# Tuning an antibody against a small CPxCG-related zinc finger protein

The starting design is an antibody Fv that meets its target, a small CPxCG-related zinc finger protein, with both its heavy and light chains. All structures and binding outcomes here come from computation, not measurement.

Target: MNDCDECRDIVQGQAGAQGHARLISLGDVRSLAVVKGRARQEAFVCSTCAAEWDYIHATRGERAGWFRQ

Starting design: VH: EVQLVQSGAEVKKPGASVKVSCKASGYTSTNRLTHWVRQAPGQGLEWIGGIVIGYDFAFYRRKFQGRVTMTADTSTSTVYMELSSLRSEDTAVYYCARQFSIRSAFAYWGQGTLVTVSS VL: DVQVTQSPSSLSASVGDRVTITCRSSESVIDIFGNNILSWYLHKPGKAPQLLIYEASNRASGVPDRFSGSGSGTDFTLTISSLQPEDFATYYCQQYLSIPWTFGQGTKVEIK

The predicted pose of the binder on its target:
């Protein structure tokens, strides 16, 4: 029970779902071993509760949208 | 190639503050984090915290909370770490480091800055 | 916080020896894609740490092939297949999956 209300409201696993204003982008997550066809993955941290999130920039598929780390 | 160049060695008395700089040059990725790590004599490496460049946001290991402040000057590509209320156990070599990308290993390290705290 | 613990704390070895260092994390360091978010560094006094291995098993650019990493989840190993004179140093593992990022306490490899 440590996530703030805004983090708890994030809809996970849905392409195009909104985050919230207190999520700070840390930049792209990228393995040095590049995997072709993988959607862009962006890491975030919540400035309120320090929750760590990933956003996967795919328009469809099972791995799209927000994922709590 | 990213290069990190740090400010020179410092000698301080207990209770003082120190501010170490770290200037980046070369290729810059979308990674906005610069980290600080230290090593005290006879001790291992210890992560202090990191700063998200461009957002005026930093996060610190709990033991340093309240004594450390990290800032950035994006116009000069320089980050700073200020540690206050210095104690003898703060004597260490302080390094800045950057990842290749987020959740990547620390691929780029500064040369280190020796901070000595003695009476 | 994720703790990482190395074993041994120190060891003595001769040039040509095979050296194995272990690292154990208190929690799994596997990310949501199945990658092991653990690295190994070499550190000599007066020099910056040098990245050896990232994502548990990938050698960093310019690192000799005598260095290899293995393991998954919570148990990891750095192996030096034939120790060279320049390999006498302190080695650190690090988890970088979750904040705070944490290092092992180090393993000093000394000349026998």
């Amino acid at each position: 029970m440590n996530d703030c209300d805004e983090c708890r409201d994030i809809v996970q696993g849905q392409a195009g779902a909104q985050g919230h204003a207190r999520l700070i982008s840390l930049g792209d997550v990228r393995s040095l071993a590049v995997v072709k066809g993988r959607a862009r993955q962006e890491a975030f941290v919540c400035s309120t509760c320090a929750a760590e999130w990933d956003y996967i920039h795919a328009t469809r598929g099972e791995r799209a949208g927000w994922f709590r780390q | 190639e990213v290069q990190l160049v740090q400010s020179g060695a410092e000698v301080k008395k207990p209770g003082a503050s120190v501010k170490v700089s770290c200037k980046a040059s070369g290729y810059t990725s979308t990674n906005r984090l610069t980290h600080w790590v230290r090593q005290a004599p006879g001790q291992g490496l210890e992560w202090i915290g990191g700063i998200v460049i461009g957002y005026d946001f930093a996060f610190y290991r709990r033991k340093f909370q309240g004594r450390v402040t990290m800032t950035a000057d994006t116009s000069t590509s320089t980050v700073y770490m200020e540690l206050s209320s210095l104690r003898s156990e703060d004597t260490a070599v302080y390094y800045c480091a950057r990842q290749f990308s987020i959740r990547s290993a620390f691929a780029y390290w500064g040369q280190g800055t020796l901070v000595t705290v003695s009476s | 916080d994720v703790q990482v613990t190395q074993s041994p704390s120190s060891l003595s070895a001769s040039v040509g020896d095979r050296v194995t260092i272990t690292c154990r994390s208190s929690e799994s360091v596997i990310d949501i894609f199945g990658n092991n978010i653990l690295s190994w560094y070499l550190h000599k006094p007066g020099k910056a740490p040098q990245l050896l291995i990232y994502e548990a098993s990938n050698r960093a650019s310019g690192v000799p092939d005598r260095f290899s990493g293995s393991g998954s989840g919570t148990d990891f190993t750095l192996t030096i297949s034939s120790l060279q004179p320049e390999d006498f140093a302190t080695y650190y593992c690090q988890q970088y999956l979750s904040i705070p990022w944490t290092f092992g306490q180090g393993t000093k490899v000394e000349i026998k």

Numbering runs sequentially along each chain, with no antibody scheme. Heavy Leu33, Val52, Tyr55 and Phe57 cover a largely hydrophobic patch formed by target Ile24, Leu26, Val45 and Ser47. CDR-H3 lies along the target from Leu26 to Leu32, and heavy Arg103 forms a salt bridge with target Asp54. Light Ile32 and Phe33 sit against target Ile56. This design is the first baseline, and a variant replaces the baseline only by improving on it.

1. Heavy Thr30 only grazes target Leu26. What does heavy T30V do? Predicted affinity is essentially unchanged. The valine makes no lasting contact, so this position probably lies too far out for a hydroxyl or a methyl to matter.

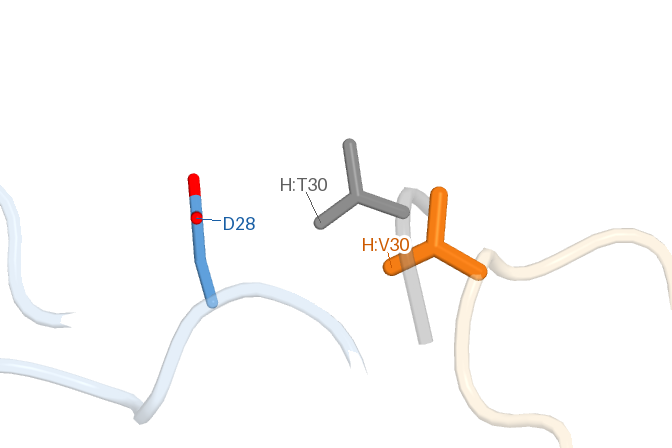
Heavy T30V is shown near target Asp28, with the old side chain gray, the new one orange and the target blue. The close-ups each come from a single predicted structure, whose polar contacts are dashed; only those that persist from model to model count as bonds in the text.

2. Light Phe33 rests on target Arg38, Gln41 and Ile56, while light Ile99 touches target Glu52 and hydrogen-bonds to it through the backbone. How does light F33L + I99F fare? The calculation has no real preference. Leu33 keeps only Gln41, and Phe99 repeats the isoleucine's contacts, as might be expected when the hydrogen bond needs no side chain.

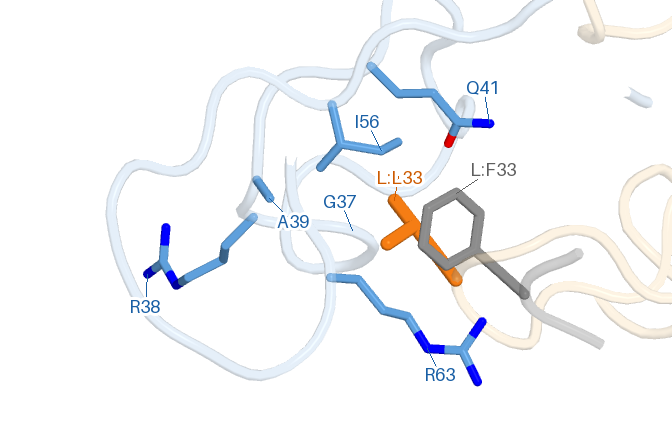
Light F33L is shown with target Arg38, Gln41 and Ile56.

3. Heavy Ser104 brushes target Leu32, and light Ile32 lies against target Ile56 and Phe67 with a backbone hydrogen bond to Arg63. What follows from heavy S104F + light I32W? Predicted affinity holds level. Phe104 reaches target Arg30, while Trp32 leans on Arg63 and Phe67 but gives up Ile56 and the hydrogen bond. Gains and losses may cancel.

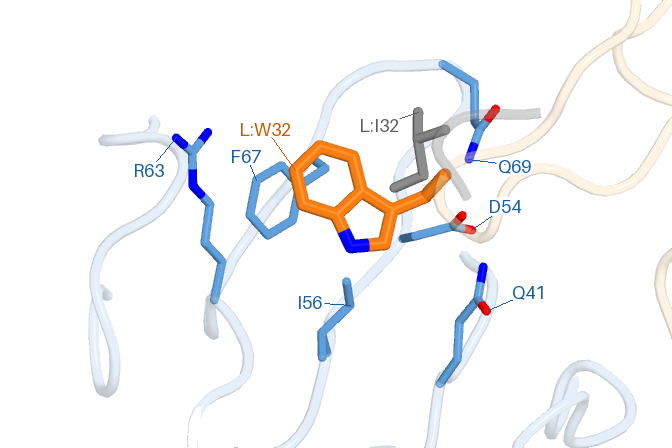
Light I32W is shown with target Ile56, Arg63 and Phe67.

4. Heavy Phe57 covers target Ile24, Val45 and Ser47. Does the larger ring of heavy F57W matter? It is neither favored nor disfavored. Tryptophan covers the same residues and adds a hydrogen bond to the Ser47 backbone, which perhaps only replaces a bond to water. The baseline keeps phenylalanine.

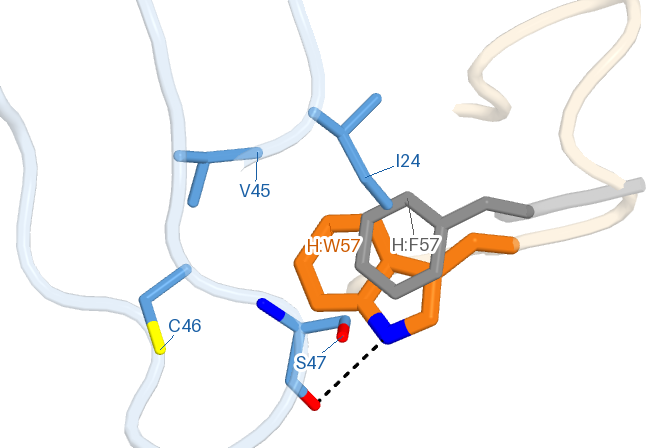
Heavy F57W is shown with target Ile24, Val45 and Ser47.

5. Heavy Tyr55 touches target Ile24, and light Ile32 meets target Ile56, Arg63 and Phe67. What about heavy Y55E + light I32L? Predicted affinity rises, and this becomes the baseline. Glu55 still lies against Ile24, and Leu32 contacts target Asp54 and Phe67. Leucine's different branching may fit better, but the contacts offer no clear explanation and neither swap is tested alone.

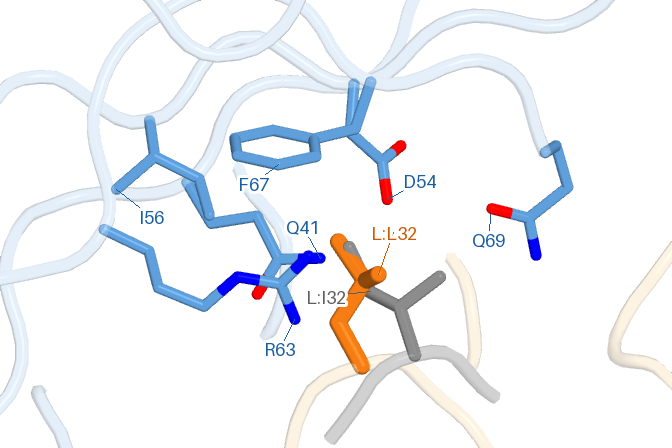
Light I32L is shown with target Asp54, Ile56 and Phe67.

6. Heavy Ile102 sits on target Leu26, Val29 and Ala43, whereas heavy Ala105 and light Ile37 have no regular partner. How does heavy I102P + heavy A105P + light I37Y compare? It is favored by the calculation, and all three swaps carry forward. Pro102 adds target Gly27 and Asp28, Pro105 stays clear, and Tyr37 skims target Gln69. Light Leu32 loses target Asp54, but heavy Arg103 gains contact with Ala43, a salt bridge to target Glu52 and a hydrogen bond to the target Trp53 backbone. Proline restricts the backbone, so the pair may hold CDR-H3 in a shape that presents the arginine well.

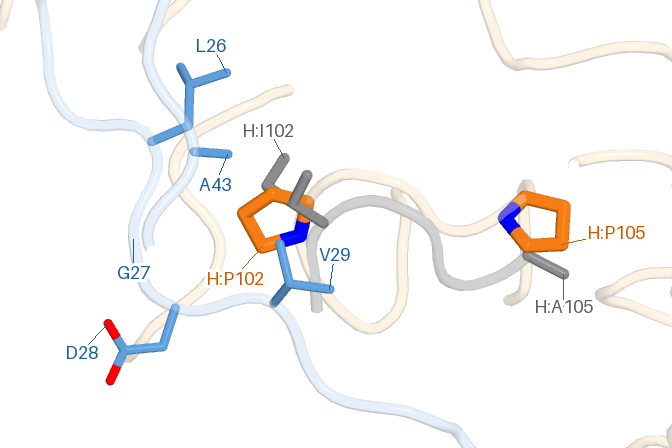
Heavy I102P + A105P is shown with target Leu26 through Val29 and Ala43.

7. Heavy Pro102 and Arg103 now hold the contacts just described, and light Tyr37 skims target Gln69. What is the effect of heavy P102Y + heavy R103N + light Y37L? Predicted affinity falls. Tyr102 hydrogen-bonds to target Asp28 and Glu52, but Asn103 touches only target Val29, Leu37 finds no partner, and heavy Val52 leaves target Leu26. The new bonds probably cannot repay the salt bridges that a short, neutral asparagine forfeits.

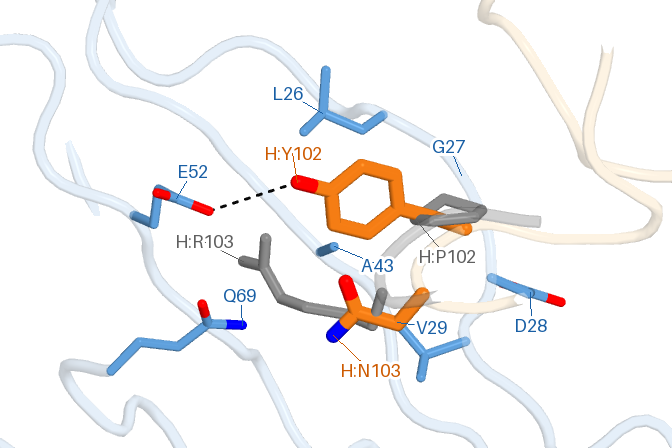
Heavy P102Y + R103N is shown with target Asp28, Val29 and Glu52.

8. Heavy Arg32 and Ser101 hydrogen-bond to the target backbone at Ser25 and Arg30, respectively. What happens with heavy R32L + S101A? Predicted affinity hardly moves. Both bonds vanish, although Ala101 still touches Arg30, and heavy Arg103 loses target Ala43, Glu52 and Trp53 while keeping Asp54. Light Glu55 picks up target Ser31 and a hydrogen bond to the target Leu32 backbone, which may compensate.

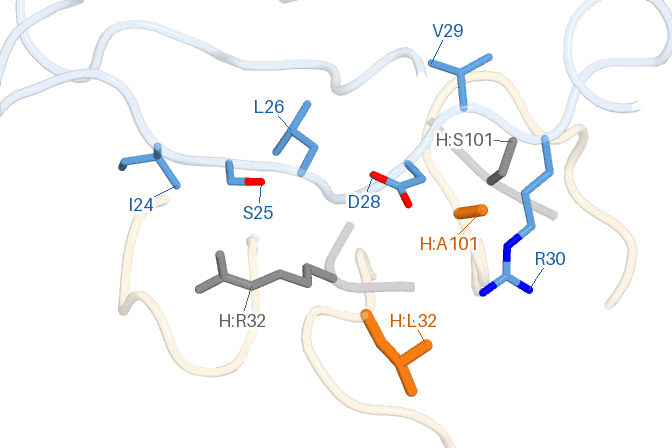
Heavy R32L + S101A is shown with target Ser25 and Arg30.

9. Heavy Val52 meets target Leu26, heavy Glu55 meets target Ile24, and heavy Phe57 spans target Ile24, Val45 and Ser47. Where does heavy V52I + E55L + F57L lead? The calculation disfavors it. Ile52 keeps Leu26, but Leu55 scarcely reaches Ile24 and Leu57 retains only Ser47. A broad ring likely covers these strands better than leucine can, though the other swaps may share responsibility.

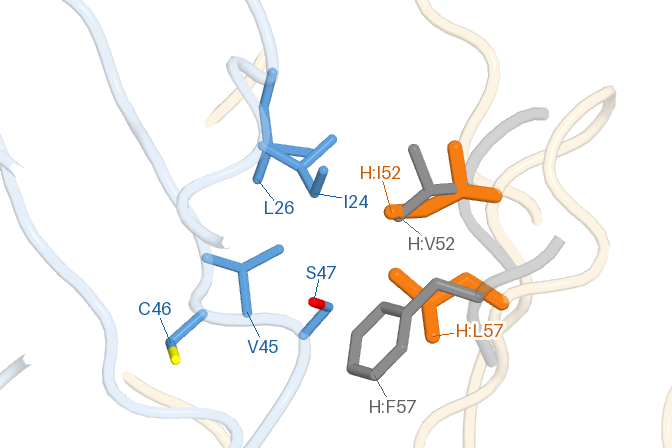
Heavy V52I + F57L is shown with target Ile24, Leu26, Val45 and Ser47.

10. Heavy Arg103 pairs with target Glu52 and Asp54, and light Ser98 lies at the edge of Glu52. How does heavy R103T + light S98Y turn out? Predicted affinity falls sharply. The model finds no reliable placement for the antibody, so there are no new contacts to read. Losing the positive charge is a plausible cause, although the bulky tyrosine could also crowd the site.

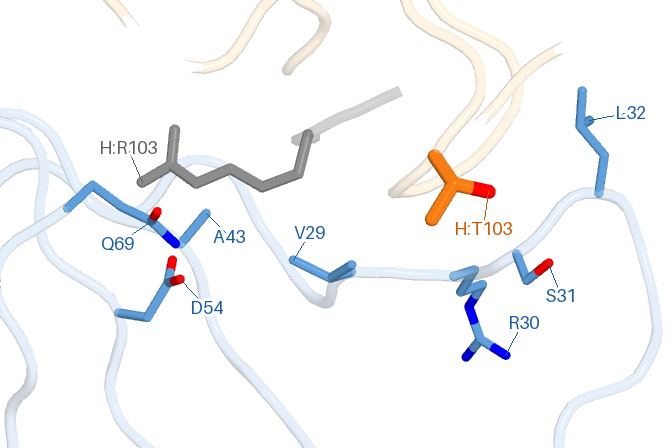
Heavy R103T is laid onto the baseline pose near target Val29, Ala43 and Asp54.

11. Heavy Arg32 bonds to target Ser25, heavy Pro102 follows target Leu26 through Val29, and heavy Arg103 engages the acidic pair. What does heavy R32W + P102L + R103F bring? It is strongly disfavored by the calculation. No trustworthy arrangement of the complex emerges. Hydrophobic bulk presumably cannot stand in for the loop's shape and charge, but the three effects cannot be separated.

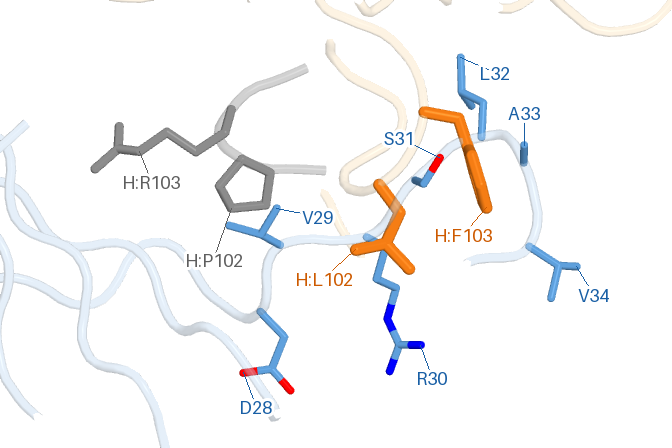
Heavy P102L + R103F is laid onto the baseline pose beside target Asp28 through Val34.

12. Heavy Glu55 and Phe57 share target Ile24, with the ring also covering target Val45 and Ser47. What comes of heavy E55M + F57Q? Predicted affinity drops. The antibody shifts, leaving Met55 without a steady partner and Gln57 on Ile24 alone. Heavy Phe59 and light Ile99 move onto Val45, but heavy Ser101 loses its hydrogen bond and heavy Arg103 its bridge to target Glu52. As in variant 9, the missing ring may be what unsettles the fit.

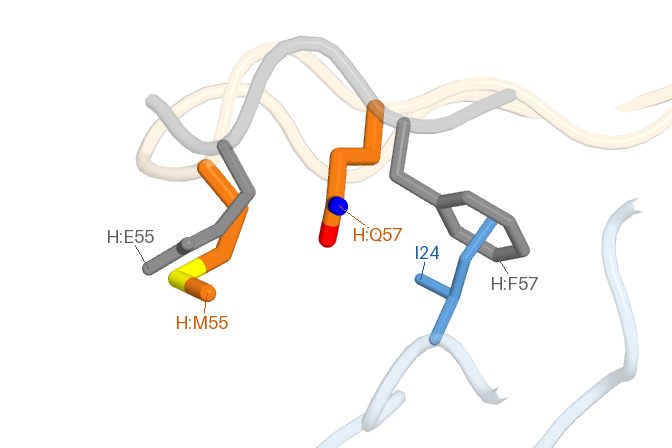
Heavy E55M + F57Q is shown near target Ile24, with the baseline antibody laid onto the new pose.

13. Light Asp31 makes only glancing contact with target Gln69. Does light D31G change anything? Predicted affinity rises, and the swap joins the baseline. Glycine makes no persistent contact, so contacts do not explain the gain. It may let CDR-L1 relax, or help by removing a negative charge near an acidic part of the target.

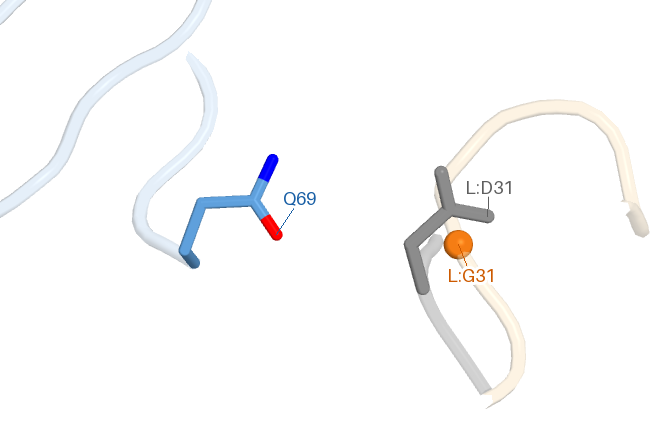
Light D31G is shown with target Gln69.

14. Heavy Glu55 touches target Ile24, light Phe33 rests on target Arg38, Gln41 and Ile56, and light Asn35 has no settled partner. How does heavy E55M + light F33D + light N35W do? The calculation disfavors it by a wide margin. Met55 keeps Ile24 and Trp35 stays unengaged, while Asp33 merely brushes the target and heavy Pro102 loses target Val29. Since leucine was tolerated at light position 33, the likeliest trouble is a charge where a hydrophobic group had been.

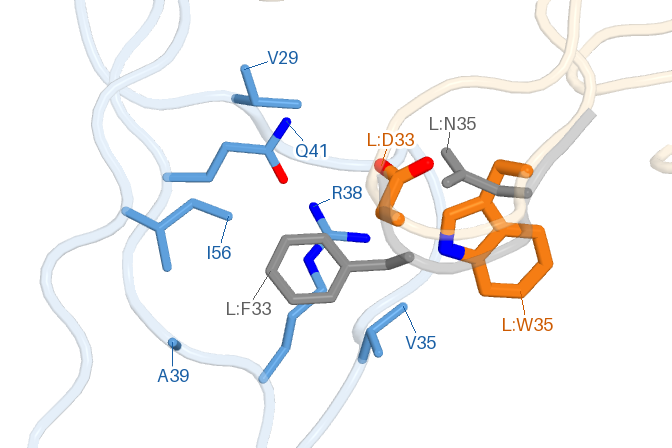
Light F33D + N35W is shown with target Arg38, Gln41 and Ile56.

15. Heavy Phe100 lies on target Arg30 and Leu32, and light Ile99 holds target Glu52. What results from heavy F100E + light I99F? Predicted affinity rises, giving a new baseline. Glu100 has no steady contact and Phe99 preserves the hold on Glu52. Light Phe33 trades target Arg38 for Ala33 and Val34, heavy Ser101 loses its hydrogen bond, and heavy Pro102 leaves target Val29. Distant attraction between Glu100 and Arg30, or a better seat for CDR-L1, might explain the gain. Light I99F also appeared in the neutral variant 2, but in a different setting, so neither swap can take the credit.

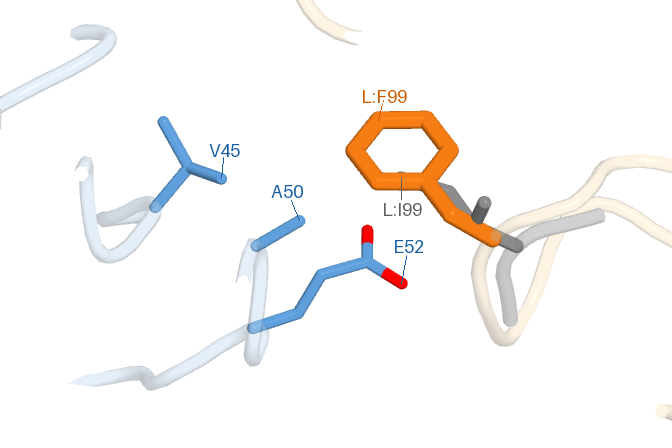
Light I99F is shown with target Val45, Ala50 and Glu52.

16. Light Trp101 just reaches target Glu52. What does light W101Y do? Predicted affinity stays about the same, and the baseline stands. Tyrosine loses that faint contact, which apparently contributes little.

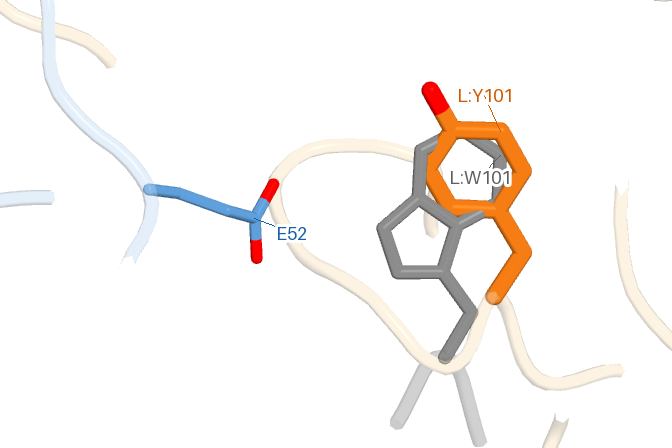
Light W101Y is shown with target Glu52.

The best design is variant 15, which carries heavy Y55E + F100E + I102P + A105P and light D31G + I32L + I37Y + I99F. Its predicted affinity is far above that of the start, and its interface is modelled with moderate confidence.

Final design: VH: EVQLVQSGAEVKKPGASVKVSCKASGYTSTNRLTHWVRQAPGQGLEWIGGIVIGEDFAFYRRKFQGRVTMTADTSTSTVYMELSSLRSEDTAVYYCARQESPRSPFAYWGQGTLVTVSS VL: DVQVTQSPSSLSASVGDRVTITCRSSESVIGLFGNNYLSWYLHKPGKAPQLLIYEASNRASGVPDRFSGSGSGTDFTLTISSLQPEDFATYYCQQYLSFPWTFGQGTKVEIK

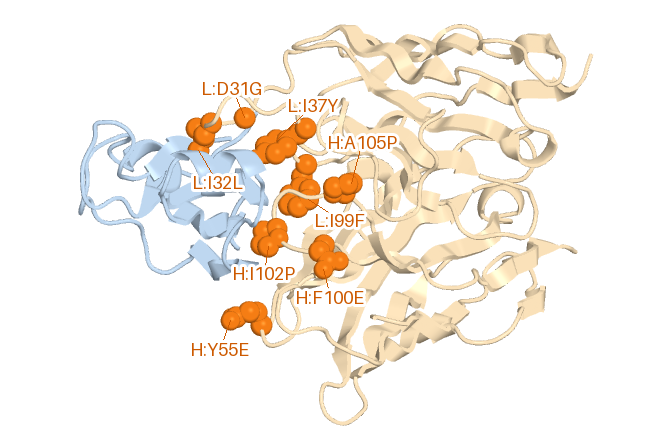
The final complex is shown with the target pale blue, the antibody pale orange and the changed side chains as orange spheres.

The predictions favor a binder built around heavy Arg103, whose long, positive side chain reaches target Glu52 and Asp54, in a loop with prolines at heavy 102 and 105. Every variant lacking that arginine is disfavored, although each carries other swaps too. The target patch of Ile24, Leu26 and Val45 appears to want an aromatic ring at heavy 57, with heavy Leu33 and Val52 alongside. Around target Ile56 and Phe67, the favored designs have hydrophobic side chains at light 32 and 33, next to glycine at light 31, the only gain traced to a single swap. Light 99 bonds through its backbone and accepts isoleucine or phenylalanine. The calculations argue against a neutral residue at heavy 103, leucine or glutamine at heavy 57 and an acid at light 33, and they give no clear reward for simply enlarging a side chain or adding a hydrogen bond.